Scientist: The target is bacterial ribosomal RNA large subunit methyltransferase H: MAKMIFLTVGSLKNKACLALQEEYLGRIRHYTSCELIEARDATQKIPESENLLKKIGSGDFVVLLDEKGKTVSSTGLAQQIQKWNGQGLKRVVWIVGGAFGVAEEIKKKANLVLSLSSLTLPHELARVVFFEQIYRAFTILKGEKYHHE

The starting antibody Fv is: VH: DVQLQESGPSLVKPSQTLSLTCSVTGDSIAGKLWSWIRKFPGNRLEYMGFVKNPERLDYNPSLKSRISITRDTSKNQYYLDLNSVTTEDTATYYCANYHLDYWGQGTLVTVSA VL: DIVLTQSPATLSVTPGNSVSLSCRASQSVTASLHWYQQKSHESPRLLIKYTLFSVSGIPSRFSGSGSGTDFTLSINSVETEDFGMYFCQQSKSTIPTFGGGTKLEIK

Predicted starting complex, target first:
């Protein structure tokens, strides 16, 4: 099972969002090894993306979350994770960019670009939704009752 | 309605191995993480470690040379072995799930000659 | 290790009054801080998880607050069944640690 690295920009400031992030991360750790890495935010896209780049290793499988990415269902997300488990990957790095998005250098390193929703969400709420969907994907893979059909 | 129940000796002599069993009902132990915790006289709680399988486990560094946590999914049980005990290992031992929201009733183990 | 320091060690209160119990972490645990009640001869009971979230079946008079290194368990209008030990526990590290506890007793 590959280690999941959640690479995000900055810390959550809303305390309710922070508590939800930690709860879903705790639930995810029940299924797989994972780590949250919070890269330093910046006032501009390029310096911010450089902070993200410093956290990506050679050989990492990089998934970029981007509004222009391929939209997936909760079941589709679970199937994608199942596929990576079959490929013997060591590290899967999920990049959640800041308010300005990411520079082209990050997009070039992405092996997959996904969109979780066609809706526009506040940044901190979107990050919480991301962790909830990762948790939900694992419940689907294990046939647990959290996800209904 | 997950239930956990500790069993094993209530008295162990110094230098021996303390061996405890946790029996789990209401859920399968397979594919999940399970913990041992102890409470010393004086109300200090110490997390001892967890097990999922031989490739996914971890132990409190203070116990690493002496502790082993194993499981038997066919019996739906997991086990604590603590080697080379001293009187300082006298405590109430609890089994619990990984998230520590389901606890056994606890079993007092006294280490004395 | 992340050390959790609980204060006060003992808190005497008349039923009906409100209290706050403190837990301070030696380094940030973000929101990964949980509260337990333990009565005599019973196992610990989880009250609040991840700083803010009451566990199902826990009375609404229990609430949690804080983040980072400073955390509070509040009990509004203490009832006689609330007397006992209270522990905080962090899950930020792989091997969790517990605070030394606060004894809540009748004044």
């Amino acid at each position: 099972m590959a280690k999941m690295i959640f690479l995000t920009v900055g810390s959550l400031k809303n305390k309710a969002c922070l508590a939800l992030q930690e709860e879903y991360l705790g639930r995810i750790r029940h299924y797989t090894s994972c780590e949250l890495i919070e890269a330093r935010d910046a006032t501009q896209k390029i310096p911010e993306s450089e902070n993200l780049l410093k956290k990506i290793g050679s050989g990492d499988f990089v998934v970029l979350l981007d509004e222009k990415g391929k939209t997936v269902s909760s079941t589709g997300l679970a199937q994608q994770i199942q596929k990576w488990n079959g490929q013997g990957l060591k590290r899967v790095v999920w990049i959640v960019g800041g308010a300005f998005g990411v520079a082209e250098e990050i997009k070039k390193k992405a092996n997959l670009v996904l969109s979780l929703s066609s809706l526009t969400l506040p940044h901190e709420l979107a990050r919480v939704v991301f962790f909830e969907q990762i948790y939900r994907a694992f419940t689907i893979l294990k046939g647990e009752k959290y996800h209904h059909e | 309605d997950v239930q956990l129940q500790e069993s094993g000796p209530s008295l162990v002599k110094p230098s021996q191995t303390l061996s405890l069993t946790c029996s789990v009902t209401g859920d399968s132990i397979a594919g999940k993480l399970w913990s041992w915790i102890r409470k010393f006289p004086g109300n200090r709680l110490e997390y001892m470690g967890f097990v999922k399988n031989p490739e996914r486990l971890d132990y409190n560094p203070s116990l690493k040379s002496r502790i082993s946590i194993t499981r038997d999914t066919s019996k739906n049980q997991y086990y604590l072995d603590l080697n080379s005990v001293t009187t300082e290992d006298t405590a109430t031992y609890y089994c619990a799930n990984y998230h520590l929201d389901y606890w056994g009733q606890g079993t007092l183990v006294t280490v004395s000659a | 290790d992340i050390v959790l320091t609980q204060s006060p060690a003992t808190l005497s209160v008349t039923p009906g009054n409100s209290v706050s119990l403190s837990c301070r972490a030696s380094q940030s645990v973000t929101a990964s801080l949980h509260w337990y009640q333990q009565k005599s001869h019973e196992s610990p009971r989880l009250l609040i998880k991840y700083t803010l979230f009451s566990v199902s079946g826990i009375p609404s008079r229990f609430s949690g607050s804080g983040s980072g290194t400073d955390f509070t368990l509040s009990i509004n209008s203490v009832e006689t069944e609330d007397f006992g030990m209270y522990f905080c526990q962090q899950s930020k590290s792989t091997i969790p640690t517990f605070g030394g506890g606060t004894k809540l007793e009748i004044k």

Where do they meet?

Colleague: On a mostly helical surface running from target Lys15 to Tyr31, beside a strand carrying Leu36 and Glu38. All structures and outcomes here are computed, not measured. Numbering is sequential along each chain, with H: for heavy, L: for light and no prefix for the target.

Scientist: Does glycine in place of H:Leu33, with glutamate in place of L:Thr94, hurt or help?

Colleague: It helps predicted binding, and this mutant becomes the working design. In CDR-H1, glycine gives up leucine's packing on His30 but keeps the backbone hydrogen bond, which needs no side chain. H:His99 gains contact with Arg27, while L:94 has no steady contact either way. Neither mutation can be credited alone.

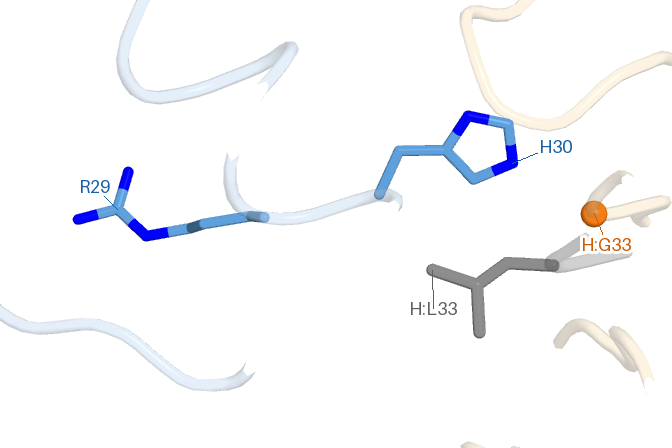
Glycine in place of H:Leu33 near Arg29 and His30, with old side chains gray, new ones orange and target residues blue. Dashes in these pictures mark polar contacts in a single prediction; the discussion ignores those that don't recur across predictions.

Scientist: With tryptophan in place of H:Tyr98 and leucine in place of L:Phe53, would binding suffer?

Colleague: No, it is predicted to hold steady. Tryptophan in CDR-H3 keeps His30 and adds Arg29; leucine in CDR-L2 keeps Ala19 and Leu20 and adds Glu23. However, Glu22 loses its packing with L:Thr30 and its salt bridge to L:Lys92, so gains and losses may cancel. Neither mutation is kept.

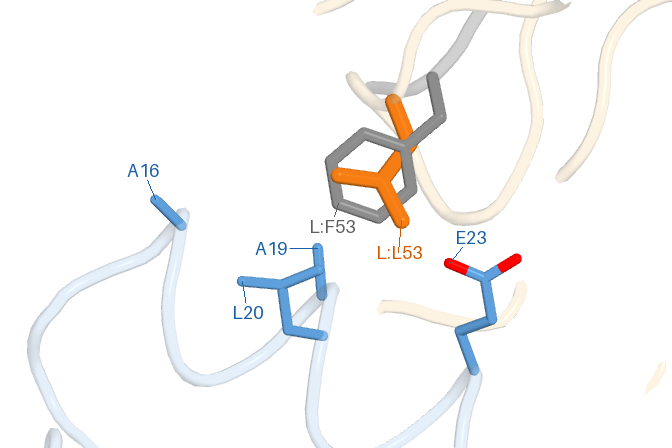
Leucine in place of L:Phe53, with Ala19, Leu20 and Glu23.

Scientist: Does tryptophan in place of H:Tyr98 favour binding by itself?

Colleague: Predicted binding is about the same, so tyrosine stays. Both rings pack on His30, and the larger one apparently offers nothing extra. The contact between H:His99 and Arg27 disappears without evident cost.

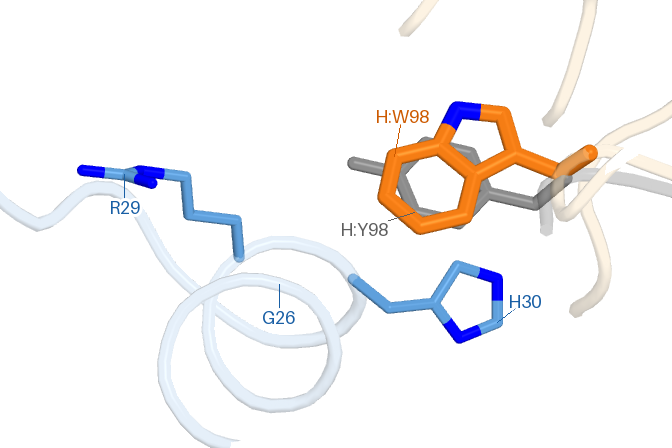
Tryptophan in place of H:Tyr98, with Gly26, Arg29 and His30.

Scientist: Say whether tryptophan in place of L:Lys49 hurts or helps.

Colleague: It hurts predicted binding badly. This framework lysine forms a salt bridge with Glu23, despite lying near the positive Arg27. Tryptophan packs on both but cannot pair charges, which suggests the salt bridge is worth more than that packing. Lysine stays.

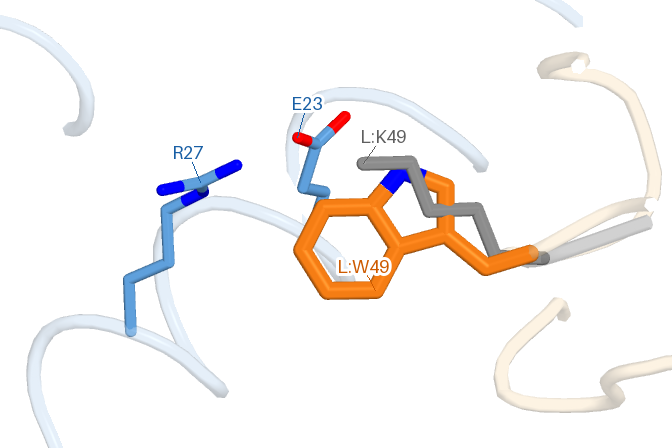
Tryptophan in place of L:Lys49, with Glu23 and Arg27.

Scientist: Would binding suffer with alanine in place of L:Val55?

Colleague: No, it is expected to hold steady. Neither side chain at this CDR-L2 position makes lasting contact with the target, so trimming it probably matters little. The working design is unchanged.

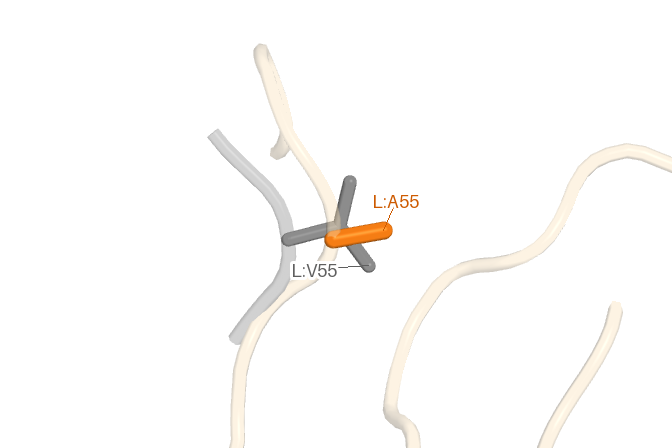
Alanine in place of L:Val55, with no target residue close enough to draw.

Scientist: Comment on lysine in place of L:Tyr50 together with tyrosine in place of L:Phe53.

Colleague: The pair strongly disfavours predicted binding and is dropped. Originally L:Tyr50 lies against Glu22 and Glu23, and L:Phe53 against Ala19 and Leu20. Lysine might seem suited to the glutamates, but it removes a broad ring, while the new tyrosine brings a hydroxyl to a nonpolar patch. The mutant has no reliable modelled placement, so either explanation is conjecture.

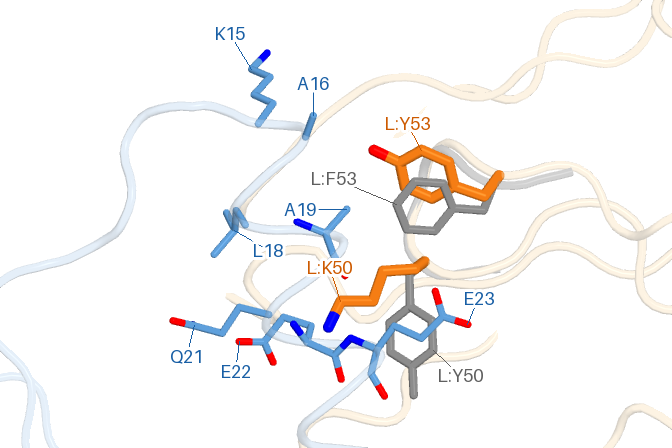
Lysine in place of L:Tyr50 and tyrosine in place of L:Phe53, overlaid on the earlier pose near Ala19, Glu22 and Glu23.

Scientist: Does proline in place of L:Leu52, again with tyrosine in place of L:Phe53, hurt or help?

Colleague: It hurts greatly in the prediction, and both are discarded. L:Leu52 normally rests on Ala19; the mutant's contacts are too uncertain to read. Proline could distort CDR-L2. Tyrosine at L:53 is common to both poor pairs, but without a mutant carrying it alone, it is only a suspect.

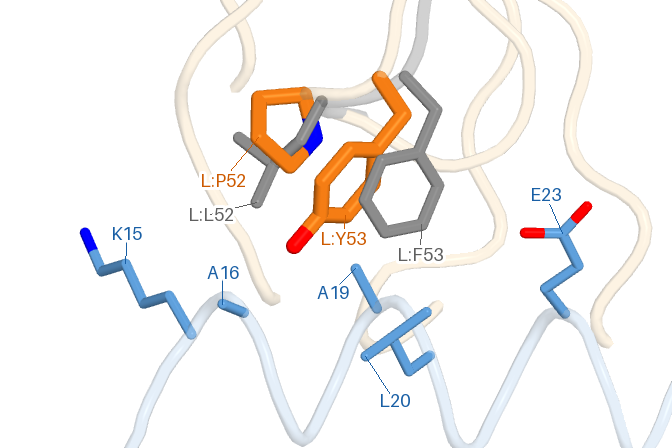
Proline in place of L:Leu52 and tyrosine in place of L:Phe53, overlaid on the earlier pose near Ala19, Leu20 and Glu23.

Scientist: If tryptophan were put in place of L:Phe53, would binding suffer?

Colleague: Yes, predicted binding weakens, so phenylalanine stays. Tryptophan still packs on Ala19 and Leu20. H:His99 loses Arg27, but that was harmless earlier, so the contacts don't explain the decline. Perhaps the larger ring fits less comfortably.

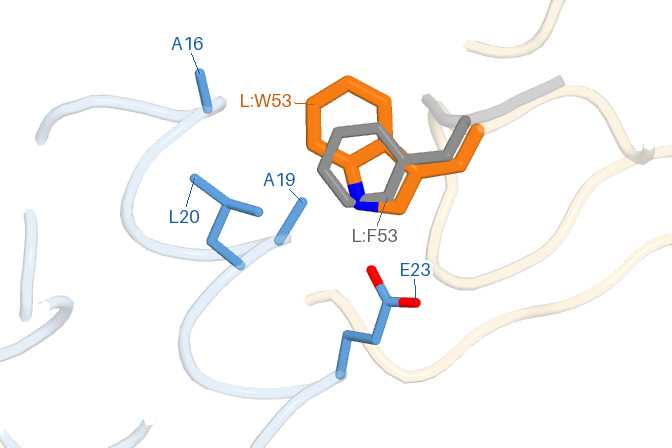
Tryptophan in place of L:Phe53, with Ala19, Leu20 and Glu23.

Scientist: Does leucine in place of L:Ser32 favour or disfavour binding?

Colleague: It sharply disfavours predicted binding and is not kept. This CDR-L1 serine hydrogen-bonds to Glu22. The mutant settles into no trustworthy pose, but leucine's side chain cannot make that bond and could crowd the carboxylate.

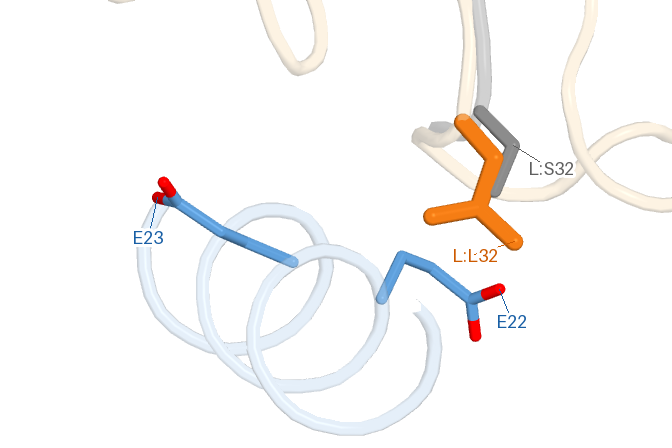
Leucine in place of L:Ser32, overlaid on the earlier pose near Glu22 and Glu23.

Scientist: Does leucine in place of L:Phe53, on its own, hurt or help?

Colleague: Neither, by prediction, so the working design stands. Leucine retains Ala19 and Leu20 and reaches Glu23, while L:Tyr50 gains Ala19 and L:Lys92 loses its salt bridge to Glu22. This patch seems to accept a moderately sized hydrophobic side chain, aromatic or not.

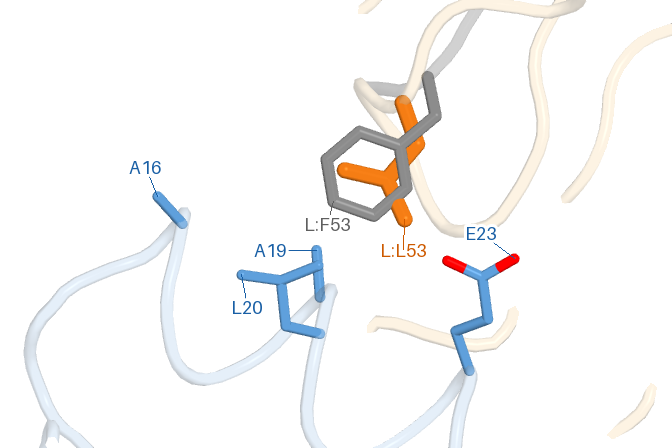
Leucine alone in place of L:Phe53, with Ala19, Leu20 and Glu23.

Scientist: Would binding suffer with leucine in place of L:Thr30?

Colleague: No, it is actually predicted to improve, and this becomes the working design. In CDR-L1, threonine packs on Leu18 and Glu22 and hydrogen-bonds to the latter. Leucine keeps the packing without the bond, and H:His99 slips off Arg27. Better hydrophobic cover for Leu18 plausibly outweighs the lost bond, especially as Glu22 has other polar partners.

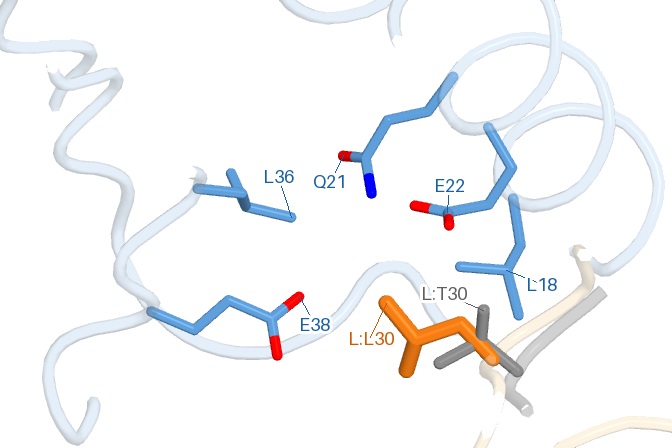
Leucine in place of L:Thr30, with Leu18, Glu22, Leu36 and Glu38.

Scientist: Comment on phenylalanine in place of H:His99.

Colleague: It favours predicted binding and joins the working design. The CDR-H3 histidine only grazes Gly26, Arg27 and His30, whereas phenylalanine packs against Arg27 and His30. Its larger, nonpolar ring probably makes a better partner for the flat groups of arginine and histidine.

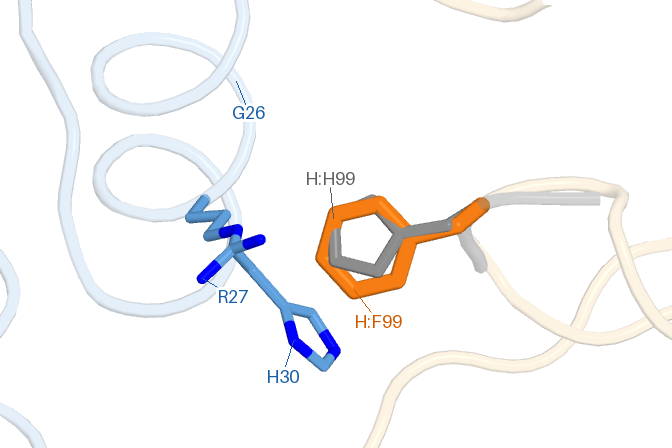
Phenylalanine in place of H:His99, with Gly26, Arg27 and His30.

Scientist: Say whether methionine in place of H:Tyr98, with glutamate in place of H:Phe99, hurts or helps.

Colleague: It hurts predicted binding, so both rings stay. The new residues both touch His30, and glutamate hydrogen-bonds to it, but the packing on Arg27 goes. So do the backbone hydrogen bonds from H:Gly33 to His30 and L:Ser91 to Arg29, and L:Lys92 now sits near the like charge of Arg29. The rings may help seat the neighbouring loops, though the two effects can't be separated.

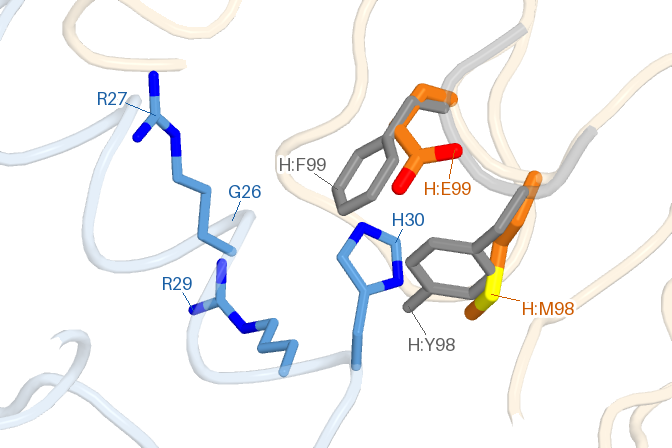
Methionine in place of H:Tyr98 and glutamate in place of H:Phe99, with Arg27, Arg29 and His30.

Scientist: Would binding suffer with phenylalanine in place of H:Tyr98?

Colleague: No, the prediction is about level, and tyrosine remains. Phenylalanine keeps His30 and adds Arg29, suggesting that the hydroxyl is dispensable.

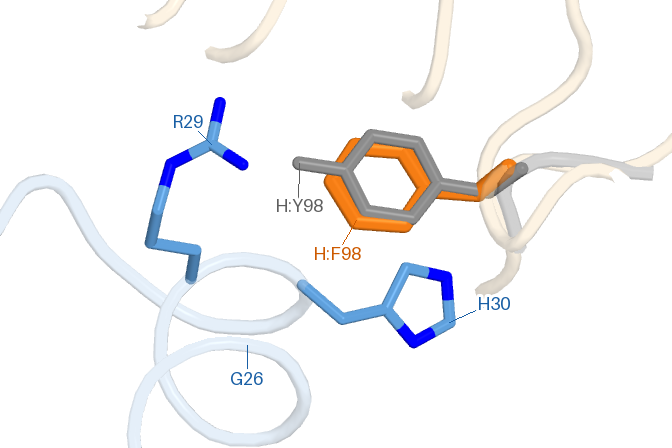
Phenylalanine in place of H:Tyr98, with Gly26, Arg29 and His30.

Scientist: Does that phenylalanine in place of H:Tyr98, plus arginine in place of L:Lys92, favour or disfavour binding?

Colleague: It does neither in the prediction, and the pair is not adopted. Phenylalanine packs as before. In CDR-L3, arginine gives up lysine's salt bridge to Glu22 and backbone hydrogen bond to Arg29, and lies near Arg29's positive charge. It bonds to the backbone of Leu36 instead, while L:Leu30 gains Glu38 and L:Lys49 is no longer close to Arg27. These changes may offset each other.

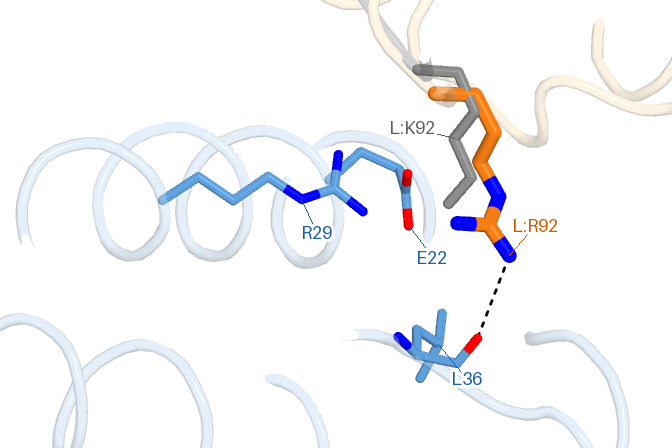
Arginine in place of L:Lys92, with Glu22, Arg29 and Leu36.

Scientist: Which design is best overall?

Colleague: The one carrying H:Gly33, H:Phe99, L:Leu30 and L:Glu94. It has a confidently modelled interface and far better predicted binding than the start: VH: DVQLQESGPSLVKPSQTLSLTCSVTGDSIAGKGWSWIRKFPGNRLEYMGFVKNPERLDYNPSLKSRISITRDTSKNQYYLDLNSVTTEDTATYYCANYFLDYWGQGTLVTVSA VL: DIVLTQSPATLSVTPGNSVSLSCRASQSVLASLHWYQQKSHESPRLLIKYTLFSVSGIPSRFSGSGSGTDFTLSINSVETEDFGMYFCQQSKSEIPTFGGGTKLEIK

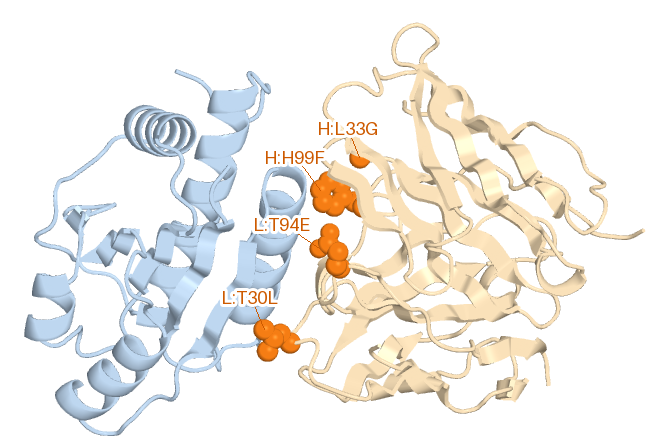
The final complex, with target pale blue, binder pale orange and side chains that differ from the start as orange spheres.

Scientist: What does this target want from a binder?

Colleague: The predictions favour hydrophobic cover over Leu18, Ala19 and Leu20, with leucine at L:30 and L:52 and phenylalanine or leucine at L:53. For Glu22 and Glu23, they favour a small hydrogen-bond donor at L:32 and a positive charge at L:49, with L:Tyr50 lying against both glutamates. Around Arg27 and His30, they favour phenylalanine at H:99 beside any of the three rings tried at H:98. The best design also holds Arg29 and His30 through hydrogen bonds involving backbone atoms, from H:Gly33, H:Lys52, H:Arg56, L:Ser91 and L:Lys92.

They argue against bulky hydrophobic residues at L:32 or L:49, tryptophan at L:53, and the paired changes that remove both CDR-H3 rings or combine L:Tyr53 with L:Lys50 or L:Pro52.